# Fitting a helical minibinder to a DUF4242 surface

This site poses a problem of mixed chemistry: aromatic and aliphatic side chains that favor burial lie among charged groups that need water or a partner. The target is a DUF4242 domain-containing protein from Acidobacteriota, and the binder has 78 residues. Every structure and change in binding here is computed, not measured.

Target: MTTIDSAPAVPAPKTGLKRYMVVRTFPPGALAGLDATAKKNVNTRNSSQGVSWVYSYANADKTKTFCIYEGPSEQAIRDAASANKIPIDYIVEIPVVLTSR

Starting binder: SREEKERKLKLAKRAFNDMKDEFPDDMGKAKTKAEVEALAAEFVKKNPGDPETVRMYLPYAQIKINILELERELEAEN

Predicted starting complex, target first:
Amino acid sequence: MTTIDSAPAVPAPKTGLKRYMVVRTFPPGALAGLDATAKKNVNTRNSSQGVSWVYSYANADKTKTFCIYEGPSEQAIRDAASANKIPIDYIVEIPVVLTSR
Amino acid sequence: SREEKERKLKLAKRAFNDMKDEFPDDMGKAKTKAEVEALAAEFVKKNPGDPETVRMYLPYAQIKINILELERELEAEN
């Protein structure tokens, strides 16, 4: 059975944590170097800020990313980005997880 | 507050507009949470072997629901 619950993409947030989508814009070609190592390094730094990366999606022409994070506040997400020296275009909270039913 | 809801609505609309070109569907025309949920269920059924796209469609659909709920709340406050 294929359901939203069988897709591991959006588990329920842990108690006291919220979900955020971080949107970033990149010059052409900048995402060509985004690999497993770069993602691991970002996840390591985010954990030290109380923030967890969940998953990311890049648009078709690789000029934008949409990254789902879990953390205690929007400011925690911004602080983690500052520590990683990766700019943010904007952040939007996505507090409700859709069910498959 | 009204100002915070307006800020959240502006950001949700920005995110929706940035994402909608990735998904060929009628999400922009949806007027209710039920319509959004039906579109999301249909998308999941049509794309069983594409977990990366399904993963991003759910936040996209949730953003649309947030827009509809914020618009309703702001209308009620007028």
């Amino acid at each position: 059975m294929t359901t939203i619950d069988s897709a591991p993409a959006v588990p329920a947030p842990k108690t006291g944590l919220k979900r955020y989508m971080v949107v970033r814009t990149f010059p052409p070609g900048a995402l060509a170097g985004l690999d497993a190592t770069a993602k691991k390094n970002v996840n390591t730094r985010n954990s030290s800020q109380g923030v967890s990366w969940v998953y990311s999606y890049a648009n078709a022409d690789k000029t934008k990313t949409f990254c789902i994070y879990e953390g205690p506040s929007e400011q925690a997400i911004r602080d983690a980005a500052s520590a990683n020296k990766i700019p943010i275009d904007y952040i939007v909270e996505i507090p409700v997880v859709l069910t498959s039913r | 507050s009204r100002e915070e809801k307006e800020r959240k609505l502006k950001l949700a609309k920005r995110a929706f507009n940035d994402m909608k070109d990735e998904f060929p569907d009628d999400m922009g025309k949806a007027k209710t949470k039920a319509e959004v949920e039906a579109l999301a269920a249909e998308f999941v059924k049509k794309n069983p072997g594409d977990p990366e796209t399904v993963r991003m469609y759910l936040p996209y659909a949730q953003i649309k629901i947030n827009i509809l709920e914020l618009e309703r709340e702001l209308e009620a406050e007028n």

Each mutant is built on the parent sequence, the best design so far. Replaced residues always belong to the binder.

## Helix 1 and its neighbors

The first mutant combines Leu11 to Pro, Glu22 to Asn and Ala76 to Glu. Leu11 rests on target Tyr90, Glu22 hydrogen-bonds to target Tyr57 and the Ala60 backbone, and Ala76 has no partner. With these introduced, the predicted complex is weaker. Pro11 only grazes the target and probably distorts its helix, while Asn22 loses its partners.

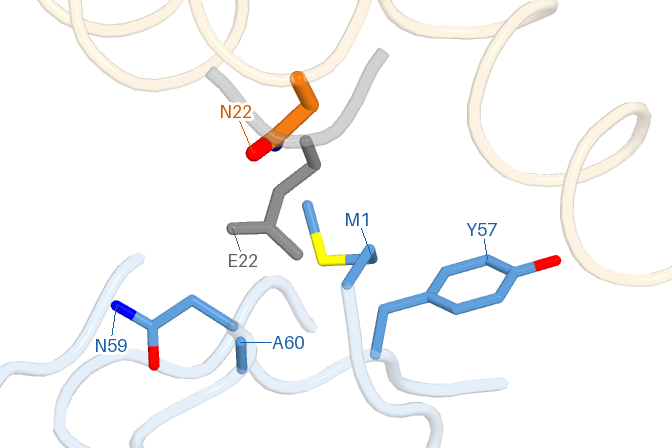
Glu22 to Asn near target Tyr57, Asn59 and Ala60, with the old side chain gray, the new orange and target residues blue. The close-ups each come from a single predicted structure, whose polar contacts are dashed; only those that persist from model to model count as bonds in the text.

Next come Ala15 to Ile, Leu58 to Trp and Ala61 to Ile. Ala15 meets target Tyr90, while Leu58 contacts target Val10 and Leu98, which Ala61 brushes. The predicted advantage goes heavily to the parent sequence. The larger side chains touch more, but the binder shifts and loses hydrogen bonds to target Tyr90, suggesting that bulk displaces it.

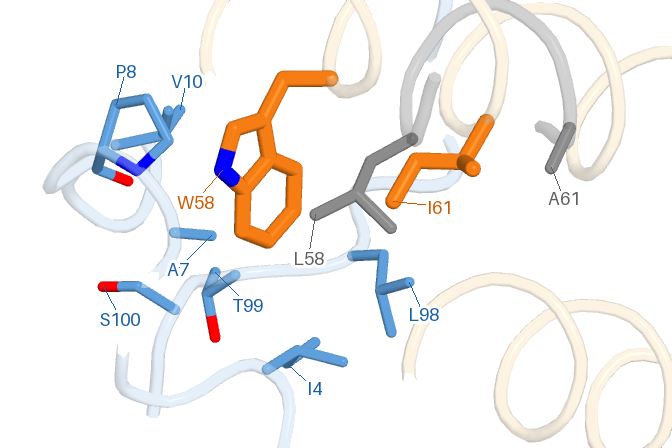
Leu58 to Trp and Ala61 to Ile near target Pro8, Val10 and Leu98.

## Helix 3 and the target's strands

Now take Arg55 to Glu, Pro59 to Asp and Gln62 to Arg. Arg55 and Pro59 lie against target Tyr55, and Gln62 against target Val96. Benchmarked against the parent sequence, this mutant ranks higher for predicted binding and replaces it. Glu55 and Asp59 both form salt bridges with target Arg19, plausibly offsetting the like charge of nearby Arg62, which lies along target Ile94, Val96 and Leu98.

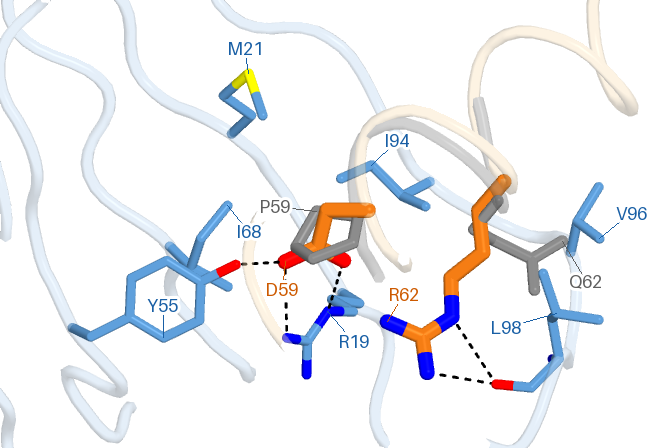
Gln62 to Arg and Pro59 to Asp near target Arg19, Tyr55 and Val96.

Asp59 to Gln, Ala61 to Tyr and Asn66 to Met alter that salt-bridging aspartate, a marginal alanine and a contact with target Pro95 and Val96. The combination impairs modelled binding. Gln59 reaches target Met21 and Ile68 but gives up the salt bridge, a likely cost.

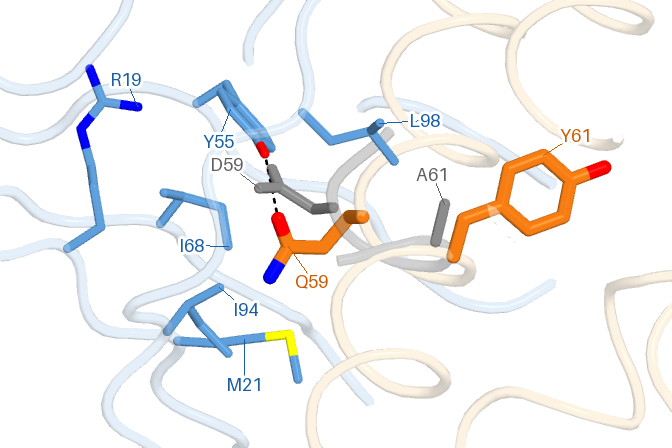
Asp59 to Gln and Ala61 to Tyr near target Arg19, Met21 and Leu98.

Consider Leu11 to Lys, Glu55 to Arg and Ile63 to Leu. Leu11 covers target Tyr90 and Val92, Glu55 pairs with target Arg19, and Ile63 contacts target Met21 and Ile94. My read is a large predicted loss in affinity. No reliable pose emerges, though repulsion between Arg55 and target Arg19 could contribute.

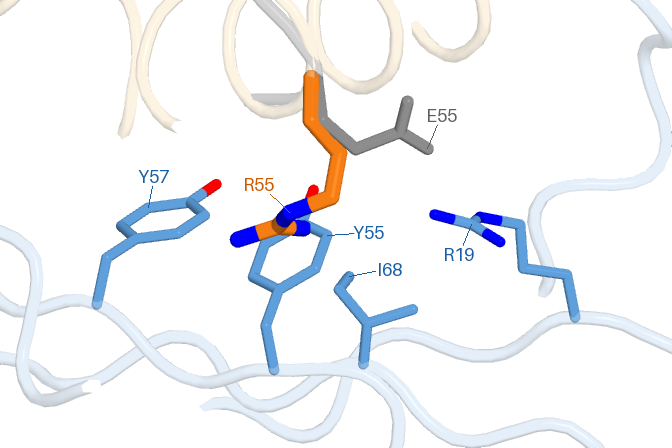
Glu55 to Arg, overlaid on the parent pose near target Arg19 and Tyr55.

Asp18 to Pro, Glu55 to Leu and Ala61 to Glu change Asp18's links to target Lys64 and Tyr90, Glu55's to target Arg19, and Ala61's brush with target Leu98. Once they are introduced, the modelled complex is far weaker, and its arrangement is uncertain. Lost salt bridges and a proline within helix 1 are reasonable suspects.

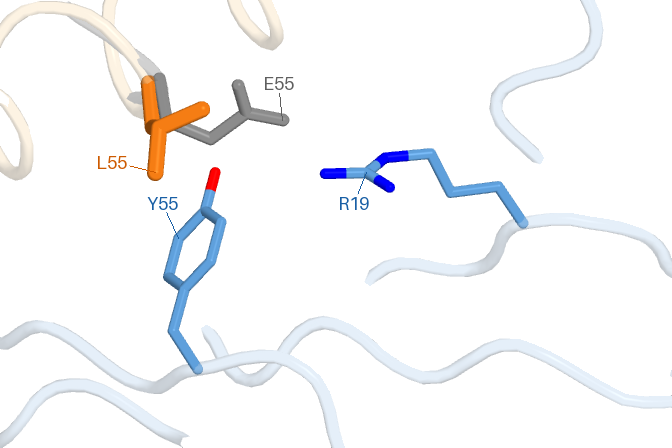
Glu55 to Leu, overlaid on the parent pose near target Arg19 and Tyr55.

With Glu22 to Phe, Glu55 to Arg and Arg62 to Gln, the contacts at stake are target Ala60, Arg19 and the Ile94–Leu98 stretch, respectively. In the predicted comparison, the parent sequence wins. Phe22 finds target Phe66 but cannot keep glutamate's hydrogen bond, and Arg55 forfeits the salt bridge; both probably matter.

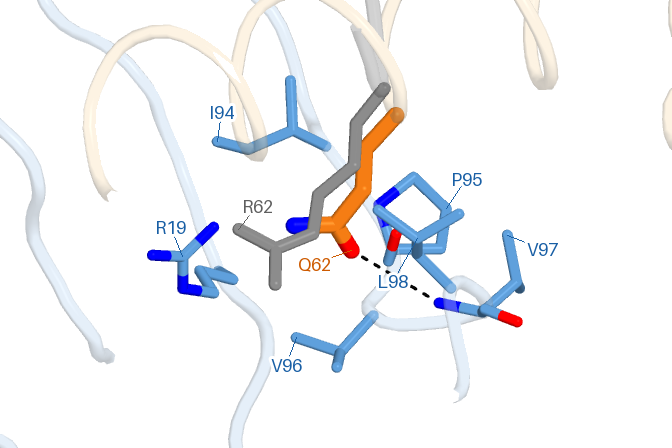
Arg62 to Gln near target Ile94, Val97 and Leu98.

## Around target Tyr90 and Met21

Leu11 to Phe, Ala12 to Met and Glu69 to Arg replace the leucine on target Tyr90 and Val92, plus residues skimming target Val92 and Val96. This mutant ranks below the parent sequence for predicted binding. Met12 reaches target Pro95, but Phe11 keeps only Tyr90, and helix 3 loses packing on target Leu98, perhaps through crowding.

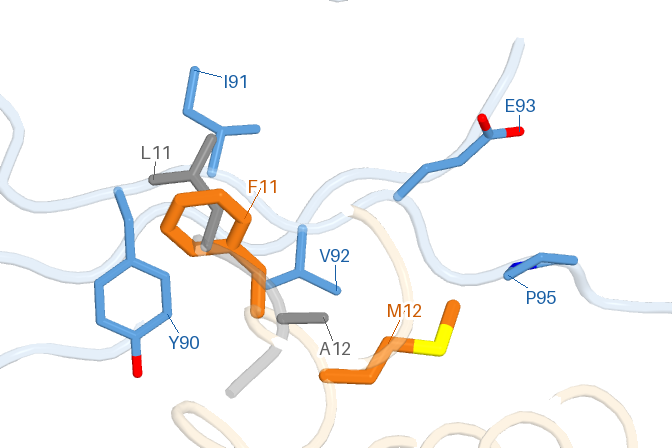
Leu11 to Phe and Ala12 to Met near target Tyr90, Val92 and Pro95.

Next are Ala12 to Val, Phe23 to Met and Ile63 to Glu. Ala12 skims target Val92, Phe23 has no lasting contact, and Ile63 sits on target Met21 and Ile94. Together they severely impair predicted binding, leaving no dependable pose. Burying a carboxylate against that nonpolar pair is probably costly.

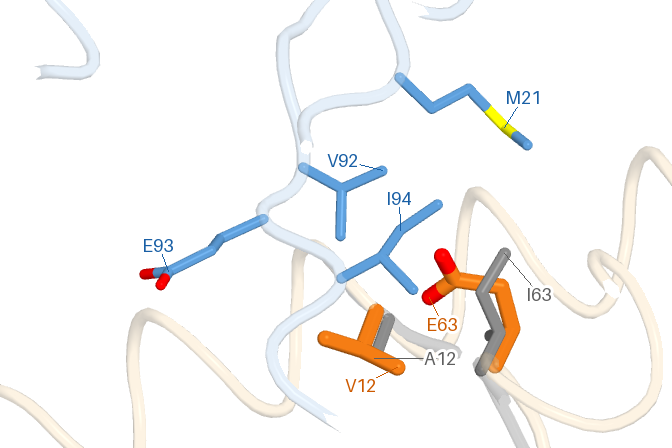
Ile63 to Glu and Ala12 to Val, overlaid on the parent pose near target Met21, Val92 and Ile94.

Arg14 to Glu, Met19 to Tyr and Asp59 to Tyr remove residues that engage target Asp89, Met21 and Arg19, respectively. I read the prediction as a steep drop in affinity. The model cannot place the binder with confidence; acid facing acid and oversized rings are possible causes.

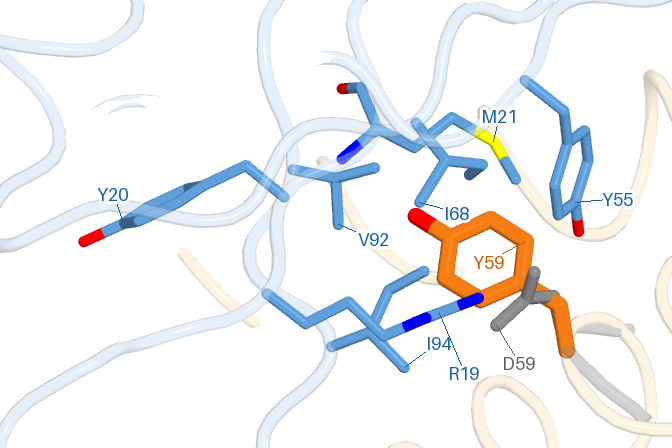
Asp59 to Tyr, overlaid on the parent pose near target Arg19, Met21 and Tyr55.

Leu11 to Glu, Glu22 to Pro and Glu69 to Arg revisit contacts with target Tyr90, Ala60 and, faintly, Val96. When they are introduced, the computed complex is weaker. Glu11 loses Tyr90 and Pro22 disengages, which may loosen helix 1 at both positions.

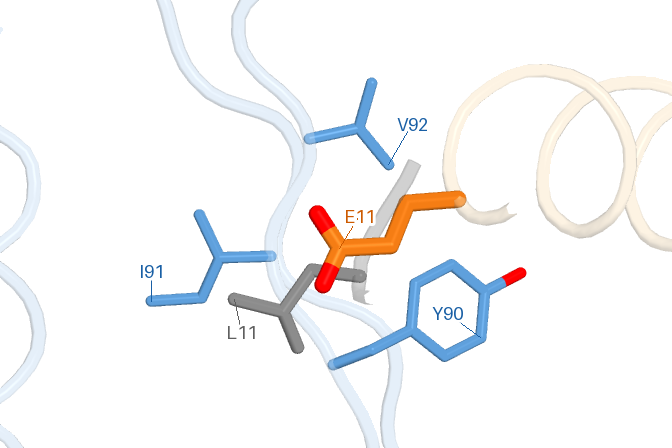
Leu11 to Glu near target Tyr90, Ile91 and Val92.

## The rim of the interface

Consider Arg14 to Val, Val44 to His and Glu52 to Ser. Arg14 pairs with target Asp89, Val44 touches target Ser100, and Glu52 grazes target Thr3. Against the parent sequence, predicted binding is roughly tied, so the parent stays. Val14 still contacts target Tyr90 and His44 hydrogen-bonds to Ser100, so the Asp89 salt bridge seems dispensable or compensated.

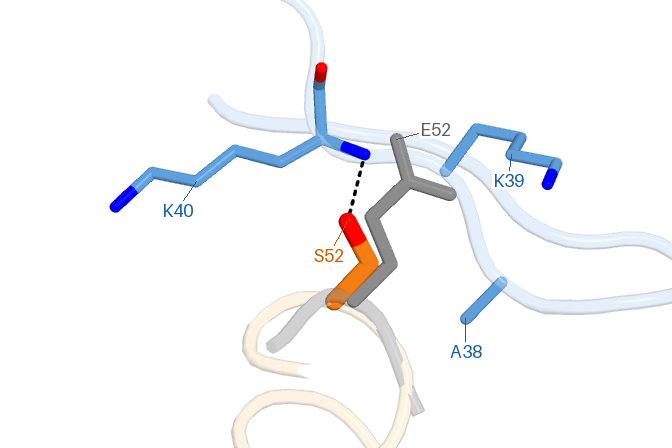
Glu52 to Ser near target Ala38 and Lys40, with the parent overlaid on the new pose.

Val44 to Ala, Glu52 to Ala and Asn66 to Leu alter contacts with target Ser100, Thr3 and the Pro95–Val96 pair. The mutant ranks about level for predicted binding and is not adopted. Ala44 lets go, Ala52 meets target Lys40, and Leu66 keeps asparagine's partners, suggesting tolerant positions.

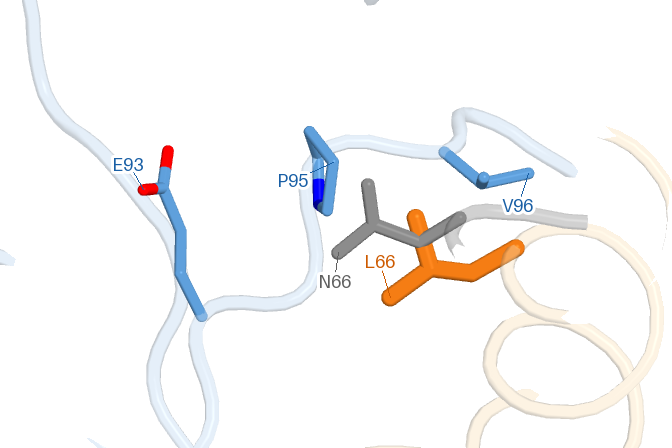
Asn66 to Leu near target Pro95 and Val96.

## The target's tyrosines and tail

Now take Leu11 to Phe, Ala15 to Trp and Met56 to Ile. The first two positions rest on target Tyr90, and Met56 on target Tyr55 and Tyr57. The set sharply impairs modelled binding, and no trustworthy pose remains. As with isoleucine earlier, position 15 may lack room.

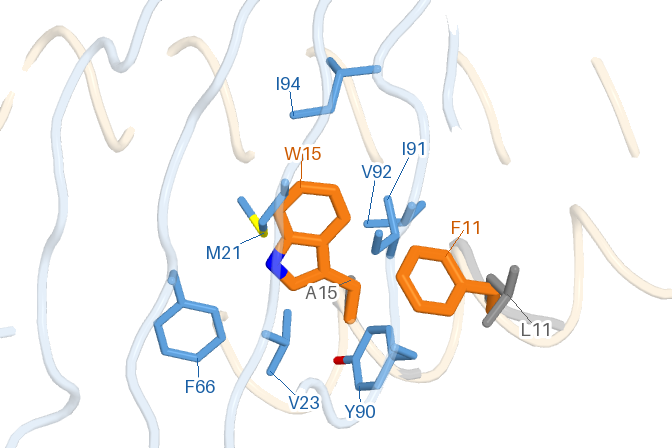
Leu11 to Phe and Ala15 to Trp, overlaid on the parent pose near target Phe66, Tyr90 and Val92.

Then come Lys33 to Arg, Met56 to Phe and Leu58 to Asp. Lys33 has no partner, Met56 lies on target Tyr55 and Tyr57, and Leu58 on target Leu98 and Ser100. My read is a predicted gain in affinity, making this the parent sequence. Phe56 adds target Phe66, Asp58 forms a salt bridge with target Arg101, and Arg33 hydrogen-bonds to the target's Val97 backbone. Aromatic packing and a better-held tail may both help.

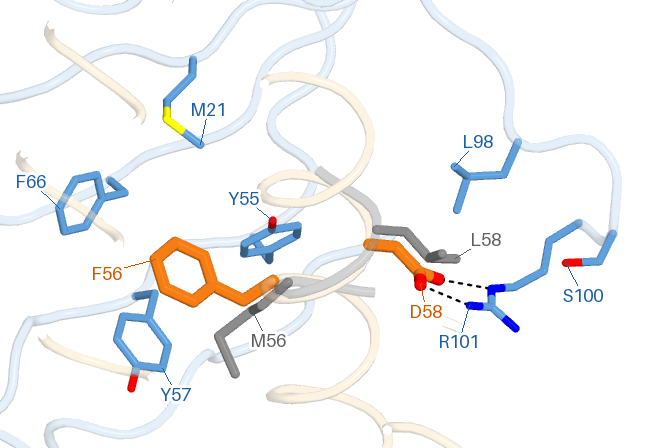
Met56 to Phe and Leu58 to Asp near target Tyr55, Tyr57, Phe66 and Arg101.

Leu11 to Phe, Ala61 to Pro and Glu69 to Lys change the contact with target Tyr90 and Val92 and light touches on target Leu98 and Val96. With these introduced, the predicted complex is much weaker. The binder shifts, Phe11 loses target Val92, and binder Glu22 loses its hydrogen bonds. Pro61 may bend helix 3.

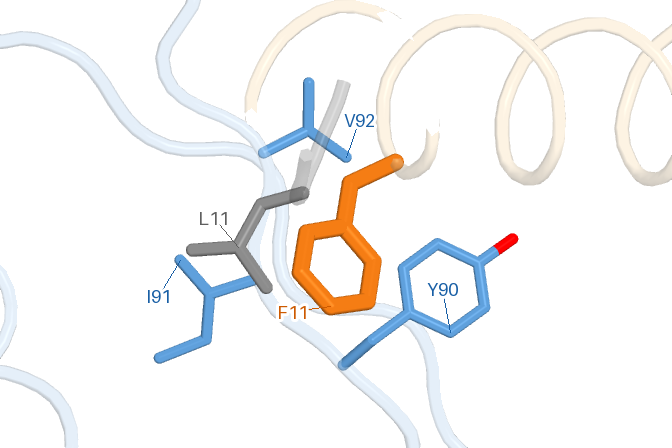
Leu11 to Phe near target Tyr90, Ile91 and Val92.

## The whole interface

The best design carries Lys33 to Arg, Arg55 to Glu, Met56 to Phe, Leu58 to Asp, Pro59 to Asp and Gln62 to Arg. Its predicted binding is far better than the starting binder's, with a confidently modelled interface.

Final binder: SREEKERKLKLAKRAFNDMKDEFPDDMGKAKTRAEVEALAAEFVKKNPGDPETVEFYDDYARIKINILELERELEAEN

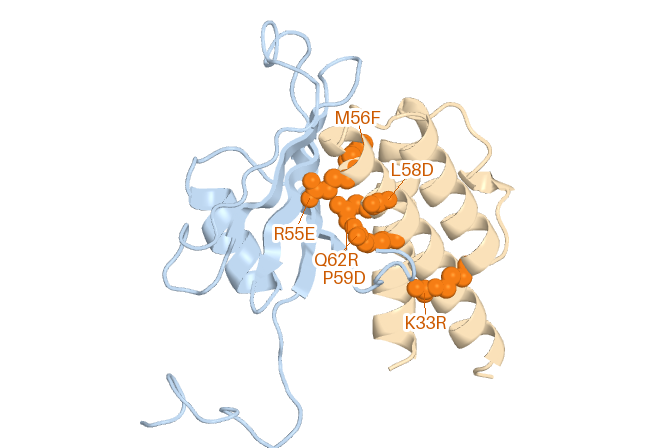
The final complex, target pale blue and binder pale orange, with changed side chains as orange spheres.

Because replacements came in groups, each position's preference is an inference. The predictions favor acids at binder positions 55 and 59 for target Arg19, and at 58 for target Arg101, with Arg33 and Arg62 along the target's tail. They favor Phe56 among the target's aromatic rings, Met19 and Ile63 against target Met21, and Leu11 and a small Ala15 on target Tyr90. Binder Asp18 and Glu22 supply polar anchors, while positions 44, 52 and 66 appear more forgiving. The predictions argue against helical prolines, bulk at 15, charge at 11 or 63, and giving up either acid facing target Arg19.